This site asks a binder to cover exposed aromatic side chains on the target's strands while also satisfying the charged and polar groups of the neighbouring helices and loops. The target was the P53 and DNA damage-regulated protein of Anaeramoeba flamelloides, or possibly one domain of it.

Target sequence: MDPKVKNYLCNIEQLAEEVLTEKQQIIDFDKKRQSNHESLAKLTKKKKLLENNRKIWLCLGDFFMKVESKKAVELIKTDQKQFDSEIKNLNTSIKKKSQEIFKLQGKANLVAGFNLKPIDQNITRPLKLDK

The starting design, a 68-residue minibinder: SDDDDDFLLLLLLMAINPPNPSDSSLDEMRASMRAIIEEAKATDNPRKRRVYLAMVRMVAKNIKEKLQ

Every structure and every change in binding described here was predicted by computer, and none was measured.

At the start, the binder's first helix lay against target Lys42, Leu49, Ile56 and Trp57. The following loop reached the target's helices, and the binder's second and third helices covered target Trp57, Phe63 and Phe64. All substitutions were in the binder, and each mutant was built on the best design so far, which changed only when computed binding improved.

The first mutant had glutamate in place of Asp6, leucine in place of Pro19 and arginine in place of Met58, and computed binding held level. The loop leucine traded target Asp79 for Phe29 and Glu86, while Glu6 lost the salt bridge to target Arg54. Arg58, in the third helix, rested on target Phe64 as methionine had.

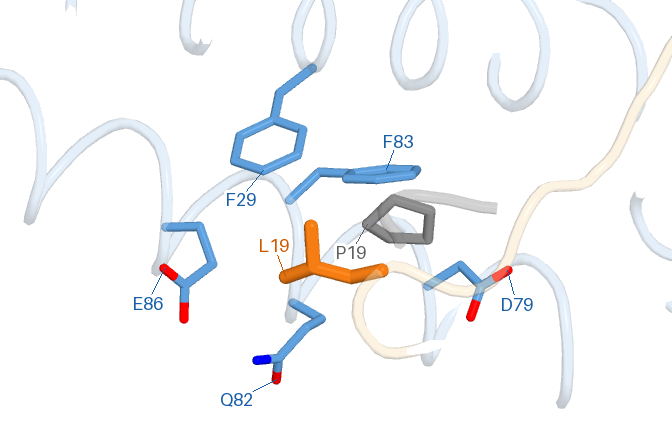
Leucine (orange) in place of Pro19 (gray), with target Phe29, Asp79, Gln82, Phe83 and Glu86 in blue. Each close-up shows one of several predicted models, with close polar atoms joined by dashes; the text counts only contacts that most of the models share.

With tryptophan in place of Asp2, phenylalanine in place of Met14 and lysine in place of Met55, computed binding went down sharply. No reliable complex was predicted. Losing Asp2's salt bridge to target Arg54, crowding position 14 or putting charge against target Trp57 and Phe64 could each have contributed.

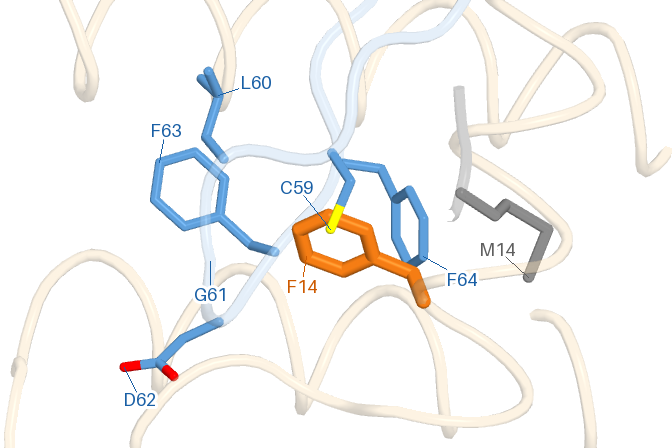
Phenylalanine in place of Met14, overlaid on the earlier pose beside target Cys59 to Phe64.

Proline in place of Ile16, alanine in place of Ser24 and aspartate in place of Glu39 left computed binding about the same. In the loop, Pro16 met target Cys59 instead of Ser39 and Ile76, and Ala24 stayed on target Phe63. The shorter acid in the second helix kept the salt bridge to target Lys66.

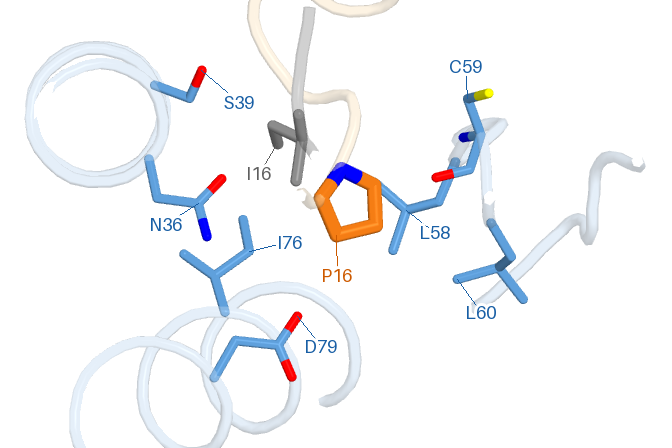
Proline in place of Ile16, near target Ser39, Cys59 and Ile76.

Leucine in place of Met14 sent computed binding up, and this became the best design so far. The first-helix methionine had only grazed target Phe64, whereas leucine settled against it, suggesting that a branched aliphatic side chain fitted the ring better. Binder Met29 also gained contact with target Asp62.

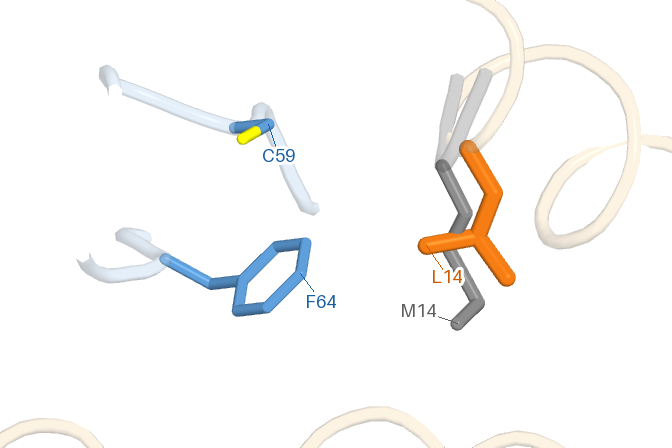
Leucine in place of Met14, with target Cys59 and Phe64.

Next came glutamate in place of Leu8 and alanine in place of both Leu13 and Asn17; computed binding went up, and all three were kept. Leu8 had lacked a stable partner, but Glu8 formed a salt bridge with target Lys46, as did binder Asp5. Position 13 moved from target Leu43 and Ile56 to Trp57 and Phe64, while Ala17 retained the backbone hydrogen bond to target Asn36. The charge pairing plausibly helped, though its share was not isolated.

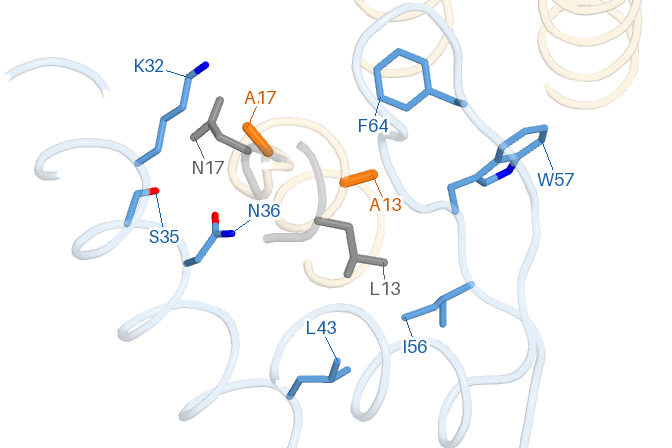
Alanine in place of Asn17 and Leu13, with target Lys32, Asn36, Leu43, Ile56, Trp57 and Phe64.

With phenylalanine in place of Leu9, computed binding went down. Both side chains reached from the first helix to target Lys46, Leu49 and Ile56, so the contacts did not explain the loss.

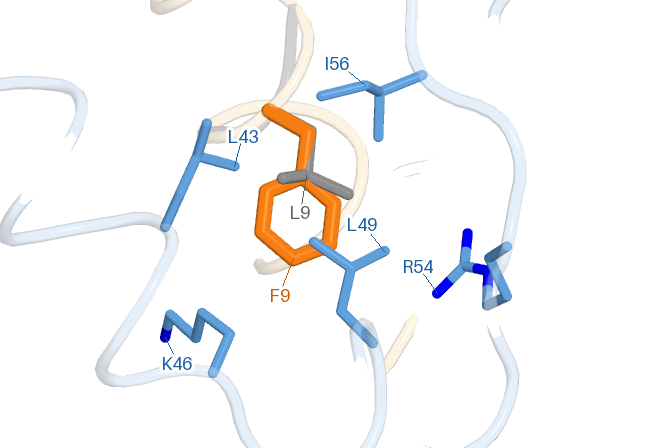
Phenylalanine in place of Leu9, beside target Lys46, Leu49 and Ile56.

Arginine in place of Ala13 drove computed binding far down. Alanine had sat against target Trp57 and Phe64, but arginine merely brushed Asn36 and Cys59, and binder Ile16 came away from target Ser39 and Leu58. A long, charged side chain probably could not fit this nonpolar spot without disturbing the adjoining loop.

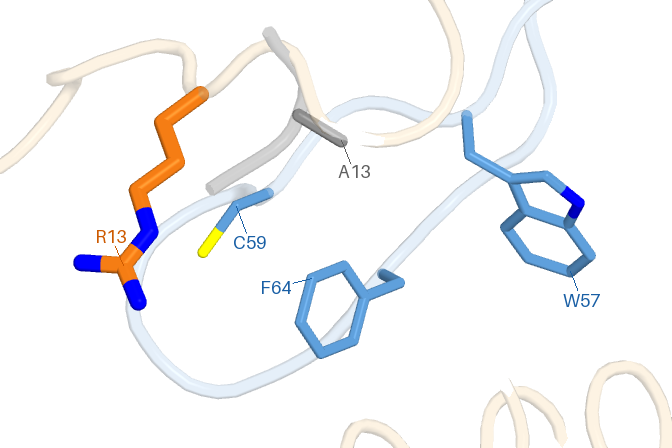
Arginine in place of Ala13, with target Trp57, Cys59 and Phe64.

For isoleucine in place of Glu8, aspartate in place of Ser22 and leucine in place of Glu28, computed binding went down. Position 8 lost its salt bridge to target Lys46, and loop position 22 its hydrogen bonds to target Leu60. The binder shifted, drawing Leu9 off target Leu49 and Ile56. Leu28's closer contact with target Phe63 apparently did not compensate.

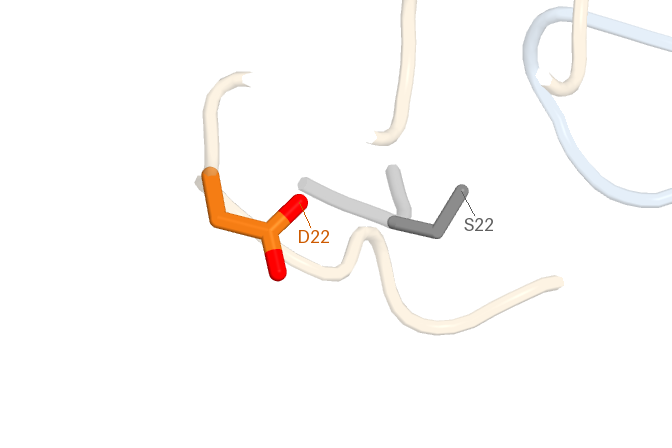
Aspartate in place of Ser22, with the earlier binder overlaid on the new pose.

Methionine in place of Leu12 made little difference to computed binding. This first-helix position kept target Lys42 but gave up Ser39 and Leu43, suggesting some latitude in its fit.

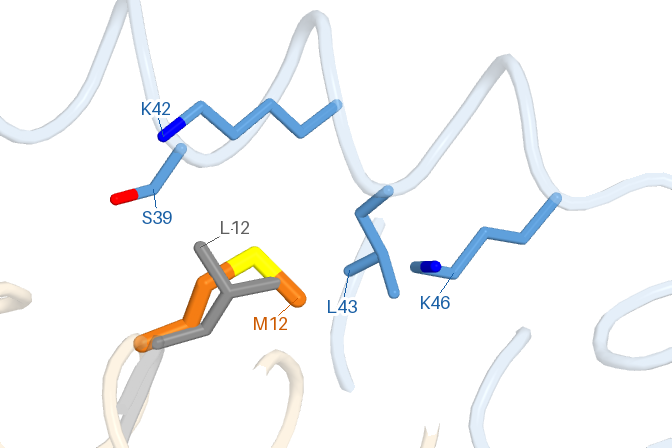
Methionine in place of Leu12, near target Ser39, Lys42 and Leu43.

With alanine in place of both Ser24 and Val56 and arginine in place of Met58, computed binding stayed level. Position 24 lost a hydrogen bond to target Asp62, while binder Ser22 gained one to that residue's backbone, perhaps offsetting it. Position 56 had no lasting target contact either way, and Arg58 remained on target Phe64.

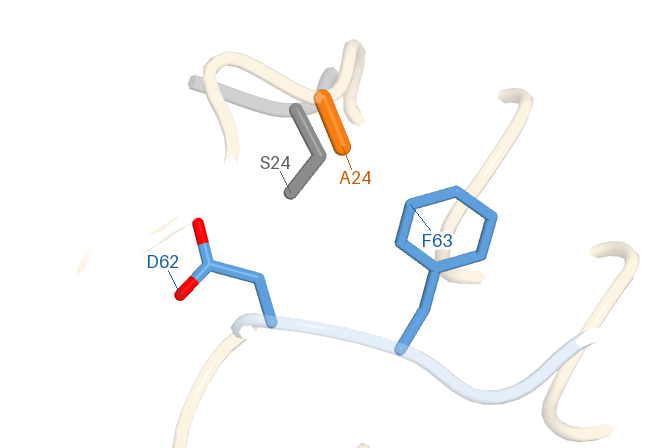
Alanine in place of Ser24, beside target Asp62 and Phe63.

Histidine in place of Asn20 left computed binding essentially unchanged. It preserved the loop's hydrogen bond to target Glu86, and its added contact with target Phe29 brought no evident benefit.

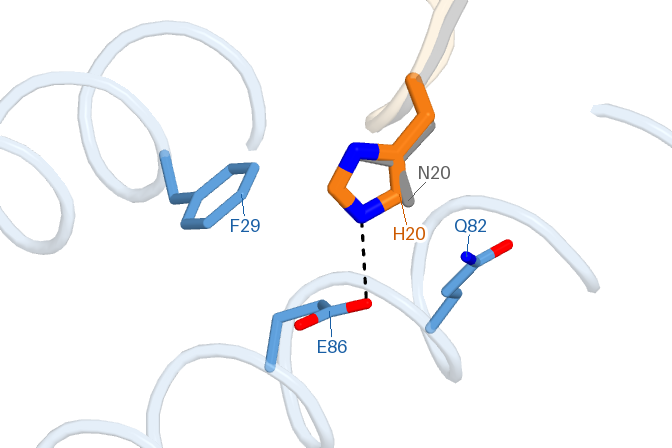
Histidine in place of Asn20, with target Phe29, Gln82 and Glu86.

Given glutamine in place of Glu28, computed binding held steady. Either residue only skimmed target Phe63 from the second helix, so the charge there probably mattered little.

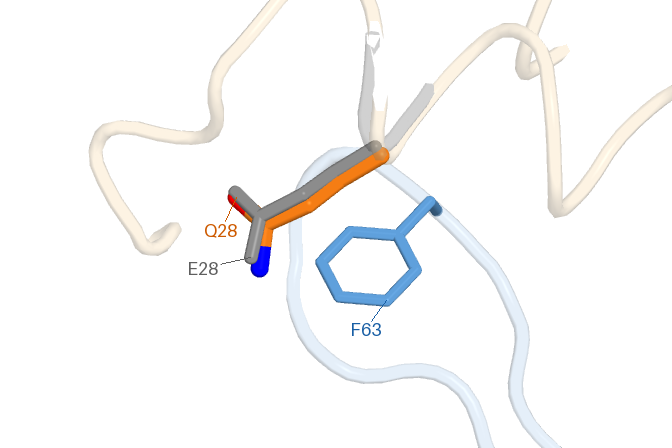
Glutamine in place of Glu28, near target Phe63.

Asparagine in place of Asp6, glutamate in place of Met29 and phenylalanine in place of Glu39 took computed binding steeply down. No trustworthy complex emerged, so any reason must rest on the earlier contacts. The mutant removed the acids paired with target Arg54 and Lys66, and added one where target Asp62 might repel it.

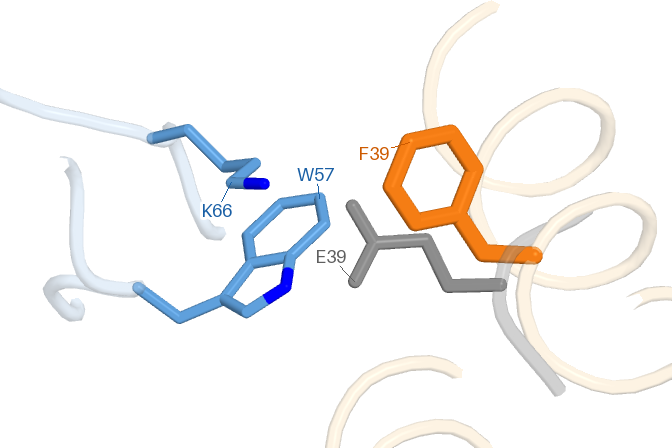
Phenylalanine in place of Glu39, overlaid on the earlier pose with target Trp57 and Lys66.

Another mutant carried histidine in place of Glu39, lysine in place of Tyr52 and tyrosine in place of Met55, and computed binding went down heavily. The binder could not be placed with confidence. All three original residues had bordered target Trp57, so disturbing the ring's surroundings, along with the salt bridge to target Lys66, was a plausible cause.

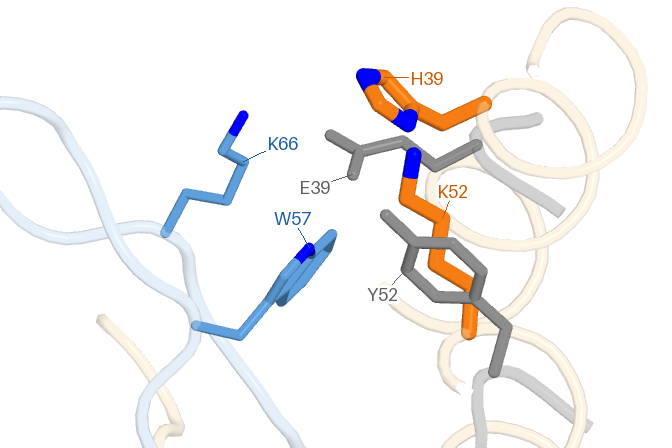
Histidine in place of Glu39 and lysine in place of Tyr52, overlaid on the earlier pose with target Trp57 and Lys66.

With leucine in place of both Ala17 and Met29 and arginine in place of Met58, computed binding went up, and the mutant was carried forward. Each position kept its target partners: Lys32 and Asn36 for Leu17, Asp62 for Leu29, and Phe64 for Arg58. Binder Ser22 and Ser24 gained hydrogen bonds to target Asp62, though Ala15 lost one to target Ser35. The loop may have seated better, but no single substitution could be credited, and Arg58 had earlier appeared in mutants that made no gain.

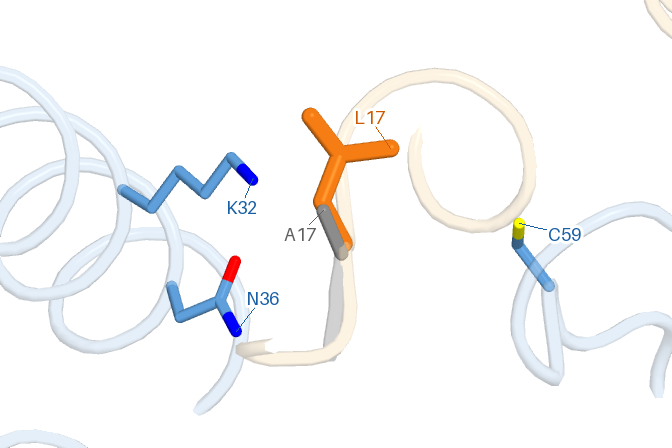
Leucine in place of Ala17, with target Lys32, Asn36 and Cys59.

Serine in place of Leu17, asparagine in place of Leu29 and tyrosine in place of Ile36 sent computed binding far down. Ser17 and Asn29 scarcely reached the target, and the loop lost hydrogen bonds to target Asn36, Asp62 and Glu86. Tyr36 still covered target Trp57 and Phe64 and added a hydrogen bond, but loosening of the loop may have outweighed that.

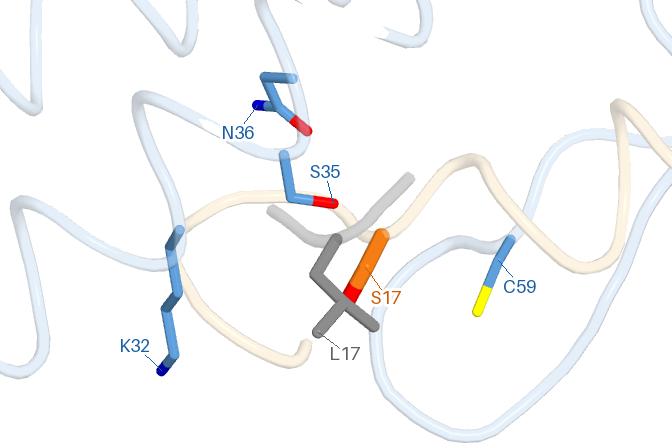
Serine in place of Leu17, near target Lys32, Ser35 and Asn36.

With glutamine in place of Glu8, valine in place of Leu12 and alanine in place of Pro19, computed binding went down greatly. Neutral Gln8 lost the salt bridge to target Lys46, and the shorter Val12 no longer reached target Ser39. Ala19 kept proline's partners, yet neighbouring Asn20 lost its hydrogen bond to target Glu86, perhaps because proline had stiffened the loop.

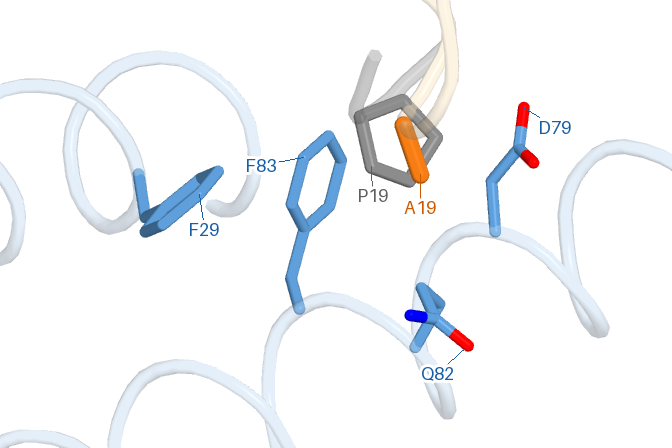
Alanine in place of Pro19, with target Asp79, Gln82 and Phe83.

Serine in place of Ala15 and phenylalanine in place of both Ile16 and Arg58 brought computed binding sharply down. There was no dependable structure to interpret. Ile16 had nestled among target Ser39, Leu58 and Ile76, where a ring may have been too bulky, although the other substitutions could also have been responsible.

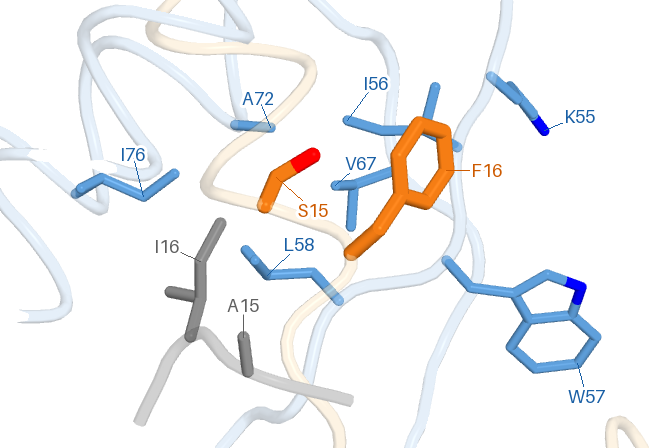
Phenylalanine in place of Ile16 and serine in place of Ala15, overlaid on the earlier pose near target Ile56, Leu58 and Ile76.

The best design overall carried Glu8, Ala13, Leu14, Leu17, Leu29 and Arg58. Its computed binding was far above that of the start, and its interface was predicted with confidence.

Final sequence: SDDDDDFELLLLALAILPPNPSDSSLDELRASMRAIIEEAKATDNPRKRRVYLAMVRRVAKNIKEKLQ

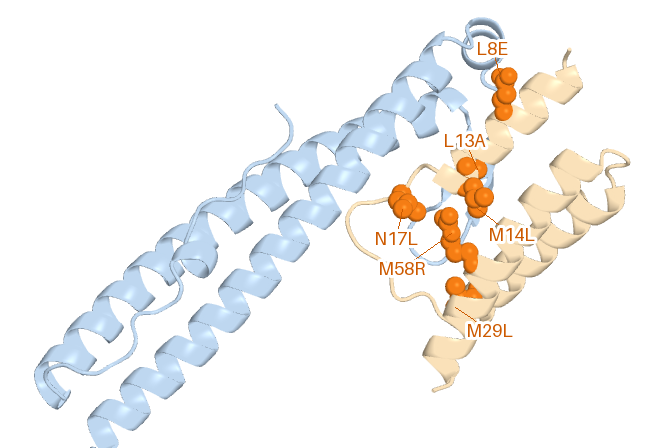
The final complex, with the target pale blue, the binder pale orange and the substituted side chains as orange spheres.

The predictions favor a nonpolar cover over target Trp57 and Phe64, supplied by binder Leu10, Ile36, Tyr52, Met55 and Val59, with a small residue at 13 and leucine at 14. Aliphatic side chains at 9, 12 and 16 suit the surface between the target's helices and strands. Around this core they favor acids: binder Asp5 and Glu8 for target Lys46, Asp6 for target Arg54, and an acid at 39 for target Lys66. The favored loop has Leu17 on target Lys32, Pro19 on target Phe83, a hydrogen-bond donor at 20 for target Glu86, and serines at 22 and 24 that join Leu29 around target Asp62.

Single substitutions argue against phenylalanine at 9 and arginine at 13. With less certainty, because the changes came in groups, the predictions also discourage removing the acids at 8 or 39, putting polar residues at 29, lysine or tyrosine at 55, or aromatic rings at 14 or 16.